# Shaping a nanobody against a DUF721 domain

The target is a DUF721 domain-containing protein from Chitinophagaceae, or possibly one domain of it: MNSEMNMGEAMQAFLNKSKLKKGIQAQQLTEVWENMMGKTVARYTEKLQLVNHTLFISTHVAPLRHELMYQRETIMQRVNEILGADTVKEVVIR

The starting binder is this nanobody: QVQLQESGGGLVQAGGSLRLSCAASGSDLIIFHMGWYRQAPGKQREFVAISRILGTDYAGSVKGRFTISRDNAKNTVYLQMNSLEPEDTAVYYCNVKAEDGDYWGQGTQVTVSA

Computed backbone of the complex, before any changes:
Amino acid sequence: MNSEMNMGEAMQAFLNKSKLKKGIQAQQLTEVWENMMGKTVARYTEKLQLVNHTLFISTHVAPLRHELMYQRETIMQRVNEILGADTVKEVVIR
Amino acid sequence: QVQLQESGGGLVQAGGSLRLSCAASGSDLIIFHMGWYRQAPGKQREFVAISRILGTDYAGSVKGRFTISRDNAKNTVYLQMNSLEPEDTAVYYCNVKAEDGDYWGQGTQVTVSA
């Protein structure tokens, strides 16, 4: 391949690839969560997002939030088993 | 309200295996814990195993022999009982802790003959 692609073209290609990867990863995360936790818990999960190896999980149901806090290490381990080692390094429950 | 359907009890010889099942249905409530307790004749009911949404705990007397598992999609808990001993003879009760309270199954008899 010719290496003459200008910086603007290279940057745009990188950004497009990153958007597609984030979309695929987000869909995978939602499916993993539902399979791990079941439909009811997934329904009550307000936010589920992976950013810079930090998994953010939020719910307005206080007993569920407390249970998730208790299970943070297990959540990290199970997600990493499915999505790959070192995918999640920290779990934050809000 | 949650409804519980237990199955899998019976008679087995020492060294044998049984698998108990307990399915929870009847509402869209969050179920936090599903587990098993047992009560032998003349004794108090004792904890056997519990499955949280993630993770498990066991009574010391059954560790290594019993395995609890949970299918969150079906709200069903299983107890695989291996290397059964006559001392495991008891009525086994499913227990479910949901967001609105605790529920108990009717019990299923497990009898282990020498």
């Amino acid at each position: 391949m010719n290496s003459e692609m200008n910086m603007g073209e290279a940057m745009q290609a990188f950004l497009n690839k990153s958007k597609l990867k984030k979309g695929i990863q987000a869909q995978q995360l939602t499916e993993v969560w539902e399979n791990m936790m079941g439909k009811t818990v997934a329904r009550y999960t307000e936010k589920l997002q992976l950013v810079n190896h930090t998994l953010f999980i939020s719910t307005h149901v206080a007993p569920l939030r407390h249970e998730l806090m208790y299970q943070r290490e297990t959540i990290m381990q199970r997600v990493n088993e499915i999505l790959g080692a070192d995918t999640v390094k920290e779990v934050v429950i809000r | 309200q949650v409804q519980l359907q237990e199955s899998g009890g019976g008679l087995v010889q020492a060294g044998g295996s049984l698998r108990l099942s307990c399915a929870a249905s009847g509402s869209d409530l969050i179920i936090f814990h599903m587990g098993w307790y047992r009560q032998a004749p003349g004794k108090q009911r004792e904890f056997v195993a519990i499955s949280r949404i993630l993770g498990t705990d066991y009574a010391g007397s059954v560790k290594g022999r019993f395995t609890i598992s949970r299918d969150n999609a079906k709200n069903t808990v299983y107890l695989q009982m291996n290397s059964l001993e006559p001392e495991d003879t008891a009525v086994y009760y499913c227990n479910v802790k949901a967001e609105d309270g605790d529920y108990w199954g009717q019990g299923t008899q497990v009898t282990v003959s020498a």

How does it sit on the target? At the outset, it has no placement we can trust. All structures and outcomes here come from computer prediction, and real molecules may behave differently.

Each round edits the best design so far, the baseline, and is judged against it. Residues are numbered sequentially along each chain, not by an antibody scheme, and edits are always to the binder.

## The CDR1 and CDR2 loops

What is the binding verdict on L29V? Prediction: indifferent, with no real change. This CDR1 side chain gets shorter but stays hydrophobic. Neither version docks convincingly, so we keep the starting design.

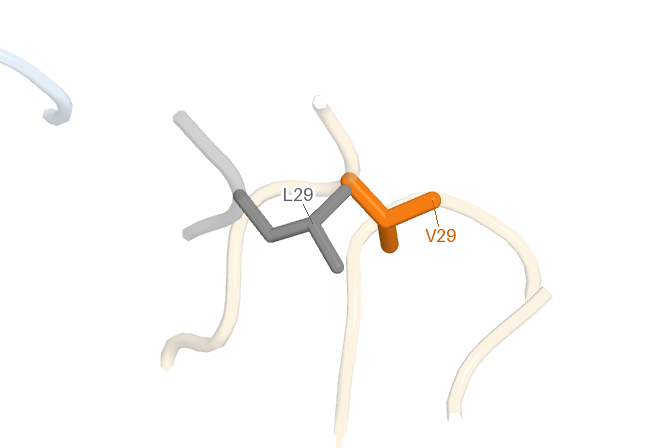
L29V, with no target residue near enough to draw; in the close-ups, old side chains are gray, new ones orange and target residues blue. The close-ups each come from a single predicted structure, whose polar contacts are dashed; some don't hold up in repeat predictions, and the text doesn't count them.

Does F32Y+R52D+I53Q+L54V bind less well than the baseline? Prediction: yes, less well. CDR1 gains a hydroxyl, while CDR2 takes a charge reversal, a polar amide and a shorter hydrophobe. With no reliable pose, we cannot single out a cause, and the set is dropped.

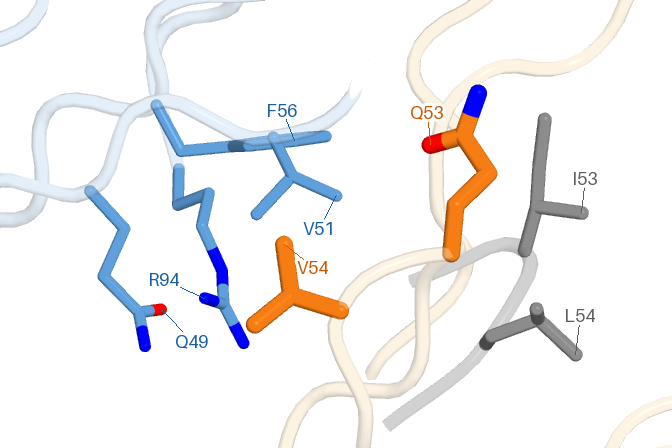
L54V and I53Q, with the old binder laid onto the new pose, near target Q49, V51, F56 and R94.

Does L54H+G55T favor binding or disfavor it? Prediction: it disfavors it. A polar ring replaces leucine in CDR2, and a branched residue replaces flexible glycine. The placement stays uncertain, and neither edit is kept.

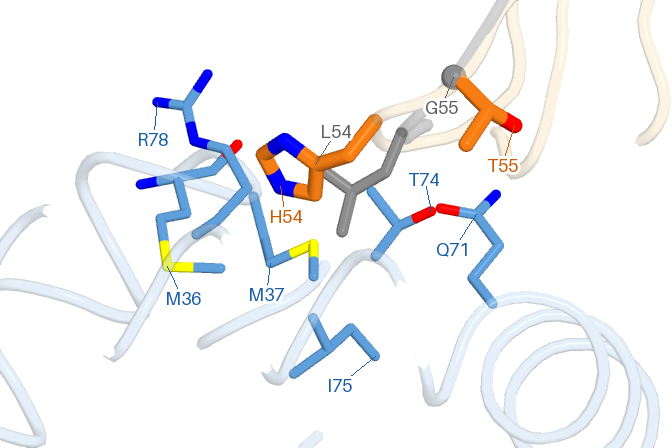
L54H+G55T near target M36, M37, Q71, T74, I75 and R78.

What is the verdict on L29Y+L54S? Prediction: unfavorable, with weaker binding. CDR1 gains an aromatic ring and CDR2 loses hydrophobic bulk. There are no dependable contacts to explain the decline, and the baseline stands.

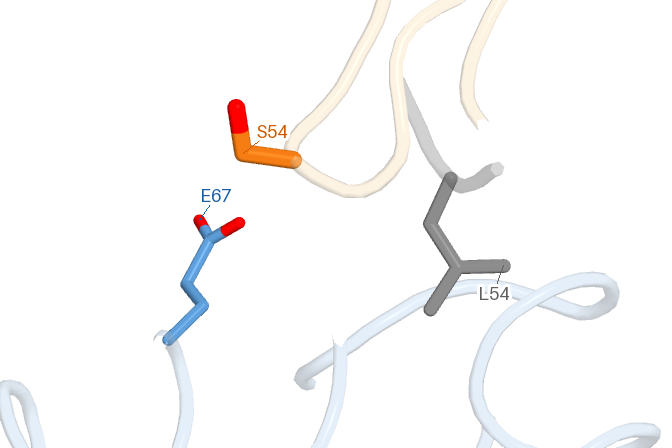
L54S, with the old binder laid onto the new pose, near target E67.

Does D28N+L54T bind less well than the baseline? Prediction: yes, it binds more weakly. The pair removes a negative charge from CDR1 and puts a hydroxyl in CDR2. The binder still finds no settled position, so we discard both edits.

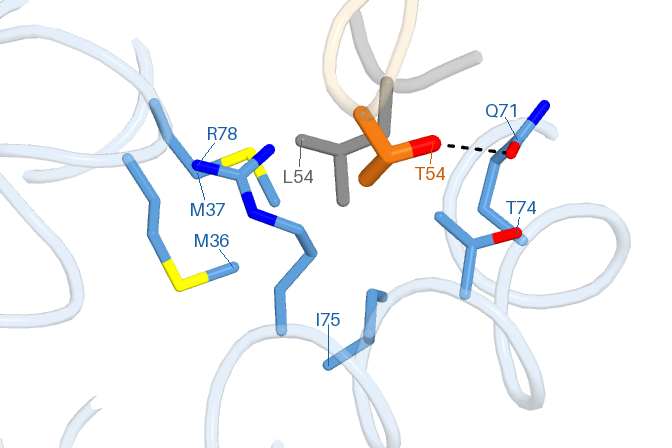
L54T near target M36, M37, Q71, T74, I75 and R78.

Does L54H+G55L help binding or hinder it? Prediction: it hinders it. Histidine now has a bulky hydrophobic neighbor, but the pose remains unresolved and the pair is set aside. Every variant so far with a polar residue at 54 has fared worse, though each carries another edit too.

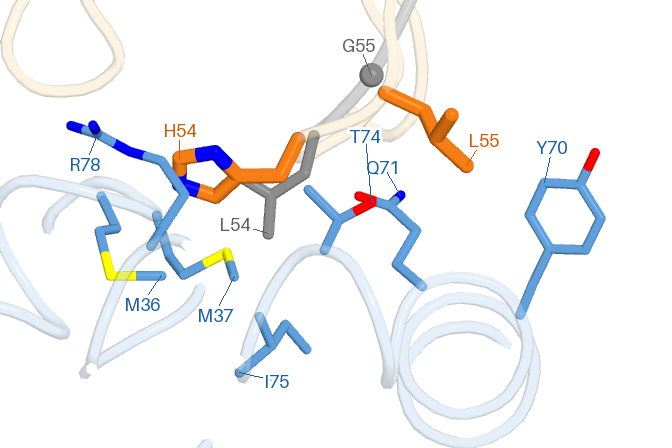
L54H+G55L near target M36, M37, Y70, Q71, T74, I75 and R78.

What is the verdict on I53L+G55N? Prediction: favorable, with stronger binding. A credible pose appears, in which binder L53 rests against target M37 and E67 while binder N55 grazes target Q71. Leucine branches farther from the backbone than isoleucine and may fit this helical surface better, but the edits arrive together and share the credit. This is the new baseline.

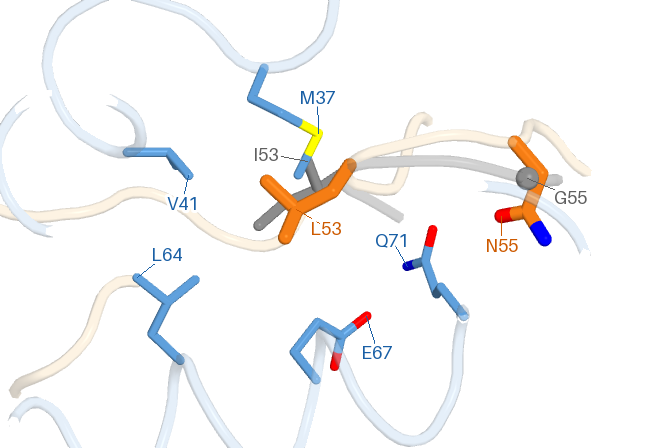
I53L+G55N near target M37, V41, L64, E67 and Q71.

## Across the CDR loops

Does L29S+F32L+L54V+E99T bind less well than the baseline? Prediction: no, it binds better, and all four edits carry forward. In CDR1, S29 only brushes target T40, as leucine did, and L32 takes over phenylalanine's packing against target P63, L64 and E67. In CDR2, V54 likewise keeps leucine's contacts with target M37, Q71, T74 and I75, along with backbone hydrogen bonds to Q71 and R78.

What is new, then? In CDR3, T99 packs against target P63, where glutamate merely skimmed V61. The unedited binder R52 gains a salt bridge to target E67 and lies against Y70 and Q71. Smaller side chains may let the loops settle closer, though this round isolates none of them.

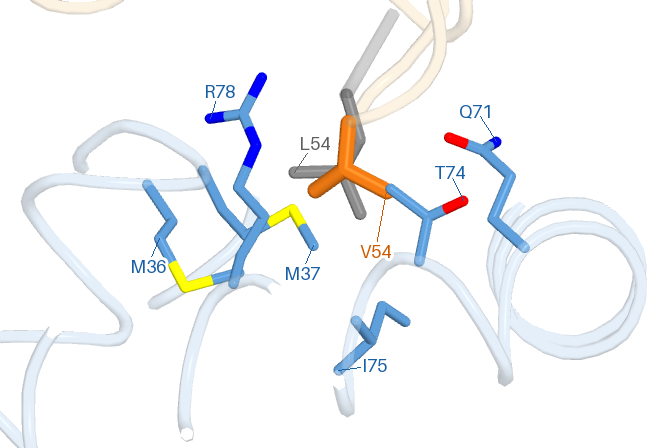
L54V near target M36, M37, Q71, T74, I75 and R78.

Does D102N favor binding or disfavor it? Prediction: neither, it seems. This CDR3 position makes no lasting contact with the target as an acid or as an amide, which may be why its charge matters little. D102 stays.

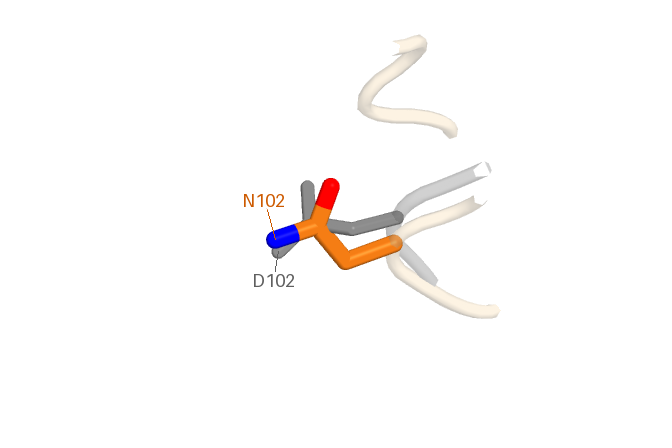
D102N, with no target residue near enough to draw.

What is the verdict on D57E? Prediction: favorable, with tighter binding. Aspartate at this CDR2 position has no stable contact, whereas the longer glutamate just reaches target Y70. So light a touch hardly explains the gain, but E57 joins the baseline.

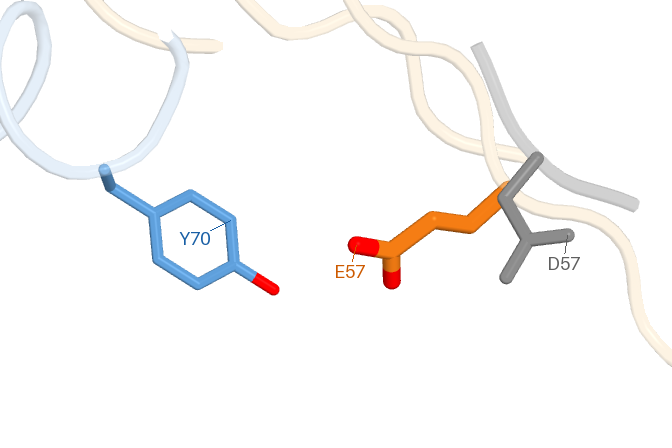
D57E beside target Y70.

Does L32F+L53F+V54S+N55A bind less well than the baseline? Prediction: yes, far less well, and the pose is no longer reliable. In the baseline, binder L32 packs around target P63 and L64, L53 against M37 and L68, and V54 against a patch including M36, M37 and I75. Binder N55 hydrogen-bonds to target T74 and, through the backbone, to Q71. The rings may crowd the surface, while serine and alanine give up hydrophobic and polar contacts respectively. We cannot divide the blame, and we keep none of the edits.

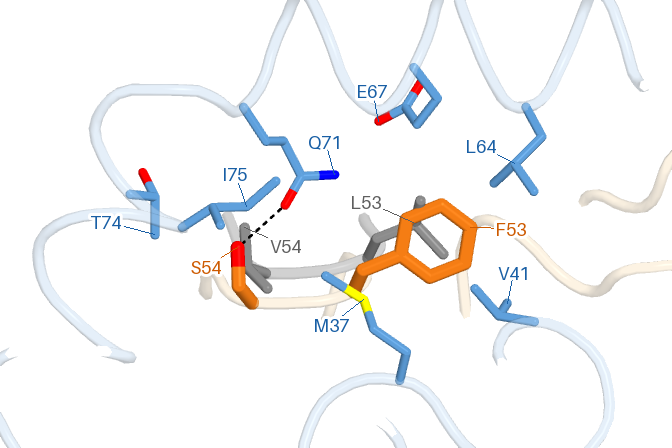
L53F and V54S near target M37, V41, L64, E67, Q71, T74 and I75.

## Around the target's E67

Does H33K favor binding or disfavor it? Prediction: it favors it. Histidine in CDR1 hydrogen-bonds to target E67, and lysine turns that contact into a salt bridge. A dependable positive charge plausibly suits the acid better than a mostly neutral ring. Elsewhere, binder D28 gains a salt bridge to target R43, and binder V54 loses touch with I75. K33 enters the baseline.

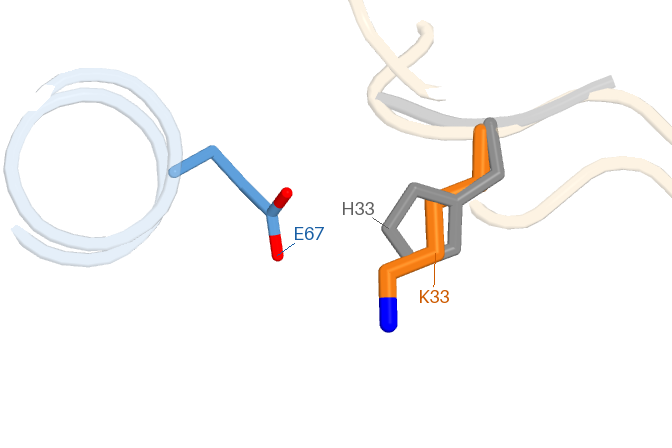
H33K beside target E67.

What is the verdict on R52S? Prediction: strongly unfavorable, with much weaker binding. Arginine in CDR2 pairs with target E67 and lays its long side chain against Y70 and Q71, whereas serine offers only a hydrogen bond to Q71. Binder L53 also loses its packing on target L68, and N55 its backbone hydrogen bond to Q71. Arginine's charge and reach appear to brace the whole loop, so it stays.

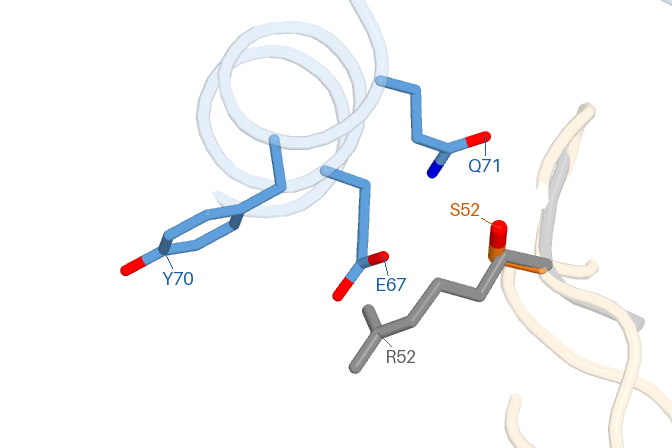
R52S near target E67, Y70 and Q71.

## Binder position 54 and the CDR1 side

Does V54L bind less well than the baseline? Prediction: yes, far less well. Valine nestles among target M36, M37, Q71, T74 and R78. Leucine keeps the backbone hydrogen bonds and reaches I75, but no longer packs against Q71 or R78. Although binder N55 gains packing on target T74, the D28–R43, R52–Q71 and L53–L68 contacts, binder residue first, disappear. The extra carbon probably nudges the binder out of its seat. We keep valine.

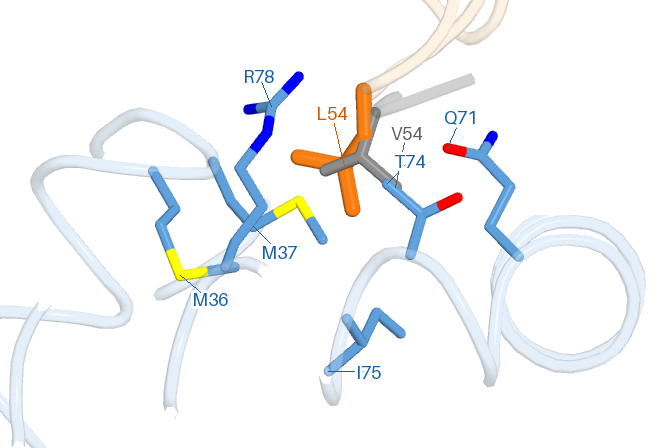
V54L near target M36, M37, Q71, T74, I75 and R78.

Does I30L+V54N help binding or hinder it? Prediction: it hinders it greatly, and no trustworthy pose remains. In the baseline, I30 of CDR1 packs against target T40, Y44, V61 and L64. Leucine changes the shape offered to that patch, while asparagine brings a polar amide to the methionines that V54 touches. Either could be responsible, and both are dropped.

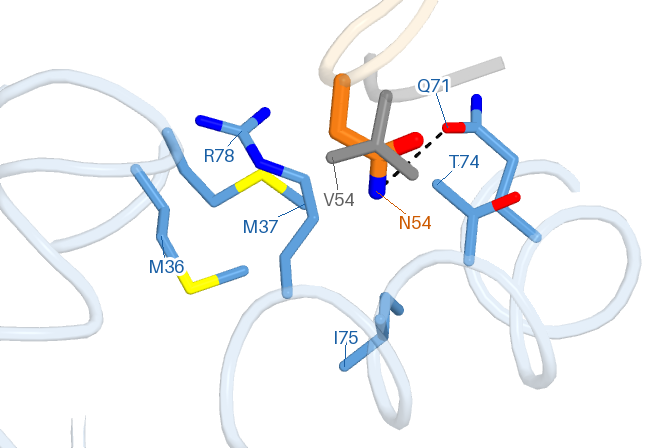
V54N near target M36, M37, Q71, T74, I75 and R78.

What is the verdict on D28E? Prediction: indifferent, with binding about the same. Aspartate in CDR1 forms a salt bridge with target R43, while the longer glutamate gives it up and only brushes T40 and Y44. That bridge therefore seems to contribute little. The baseline retains D28.

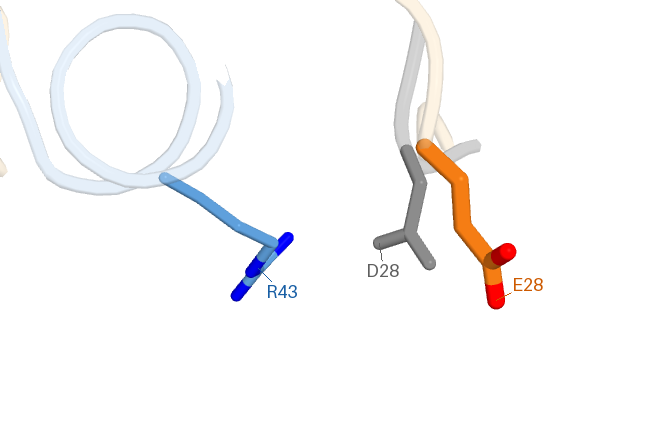
D28E beside target R43.

Does V54D bind less well than the baseline? Prediction: yes, much less well. Valine's packing and backbone hydrogen bonds give way to an uncertain placement. You might expect target R78 to welcome an acid, but burying a charge beside M36 and M37 probably costs more than any pairing could repay. V54 stays.

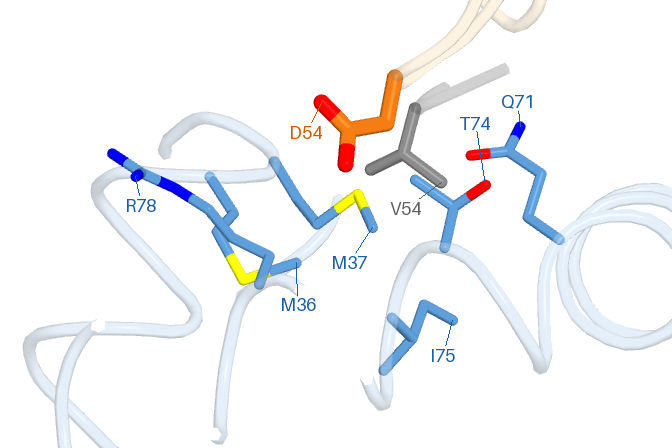
V54D near target M36, M37, Q71, T74, I75 and R78.

Does D28Q+V54T favor binding or disfavor it? Prediction: it strongly disfavors it. Q28 trades the salt bridge with target R43 for a faint touch on Y44. T54 keeps the backbone hydrogen bonds and adds a hydrogen bond to target Q71, but its packing shrinks to M37 and T74. Target E67 gains packing from binder L53, yet loses that from L32 and its salt bridge with K33, while binder R52 slips off Q71.

Since D28E loses the R43 bridge harmlessly, suspicion falls on threonine, which has valine's shape with a hydroxyl in place of a methyl. That remains an inference, and neither edit is kept.

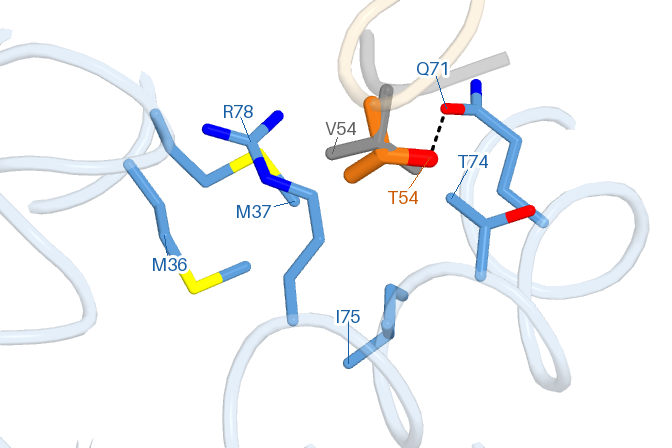
V54T near target M36, M37, Q71, T74, I75 and R78.

What is the verdict on V54A? Prediction: strongly unfavorable, with far weaker binding. Alanine preserves the backbone hydrogen bonds and packs against target Q71 and T74, but loses its grip on M36, M37 and R78. Binder N55 gains packing on T74, and D28 loses its bridge to R43. Alanine seems too small to fill the space, so the baseline holds.

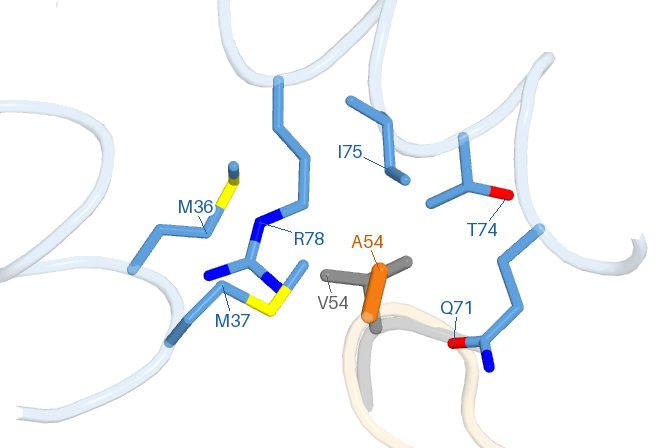
V54A near target M36, M37, Q71, T74, I75 and R78.

## The interface as a whole

The best design is the one completed by H33K. It carries L29S+F32L+H33K+I53L+L54V+G55N+D57E+E99T, has a confidently modeled interface, and is predicted to bind far better than the start.

Its sequence is: QVQLQESGGGLVQAGGSLRLSCAASGSDSIILKMGWYRQAPGKQREFVAISRLVNTEYAGSVKGRFTISRDNAKNTVYLQMNSLEPEDTAVYYCNVKATDGDYWGQGTQVTVSA

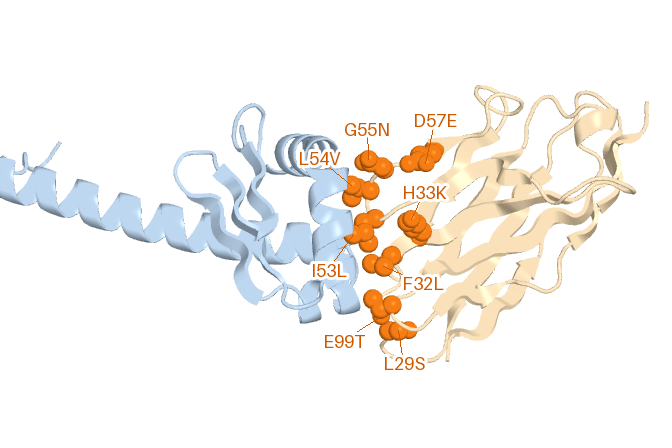
The final complex, with the target pale blue, the binder pale orange and the side chains that differ from the start as orange spheres.

So what does this target want from a binder? The predictions favor aliphatic side chains against its largely helical face. In CDR1, I30 covers target T40, Y44, V61 and L64, and L32 covers P63, L64 and E67. In CDR2, L53 meets target M37 and L68. The sharpest preference is at binder 54, for a compact, branched, nonpolar valine against target M36 and M37.

The predictions also favor positive charge toward target E67, supplied by binder K33 and R52. Binder residues 53 to 55 make backbone hydrogen bonds with target Q71, and V54 with R78 as well. Binder N55 hydrogen-bonds to target T74, and framework N72 to the backbone of M36 while resting against M37. Glutamate is preferred to aspartate at binder 57, for unclear reasons, whereas positions 28 and 102 tolerate conservative changes.

What should we avoid? The predictions argue against shortening R52 to serine and against making position 54 larger, smaller or charged. Polar residues at 54 and aromatic rings at 32 and 53 also look risky, though that evidence comes from combined edits.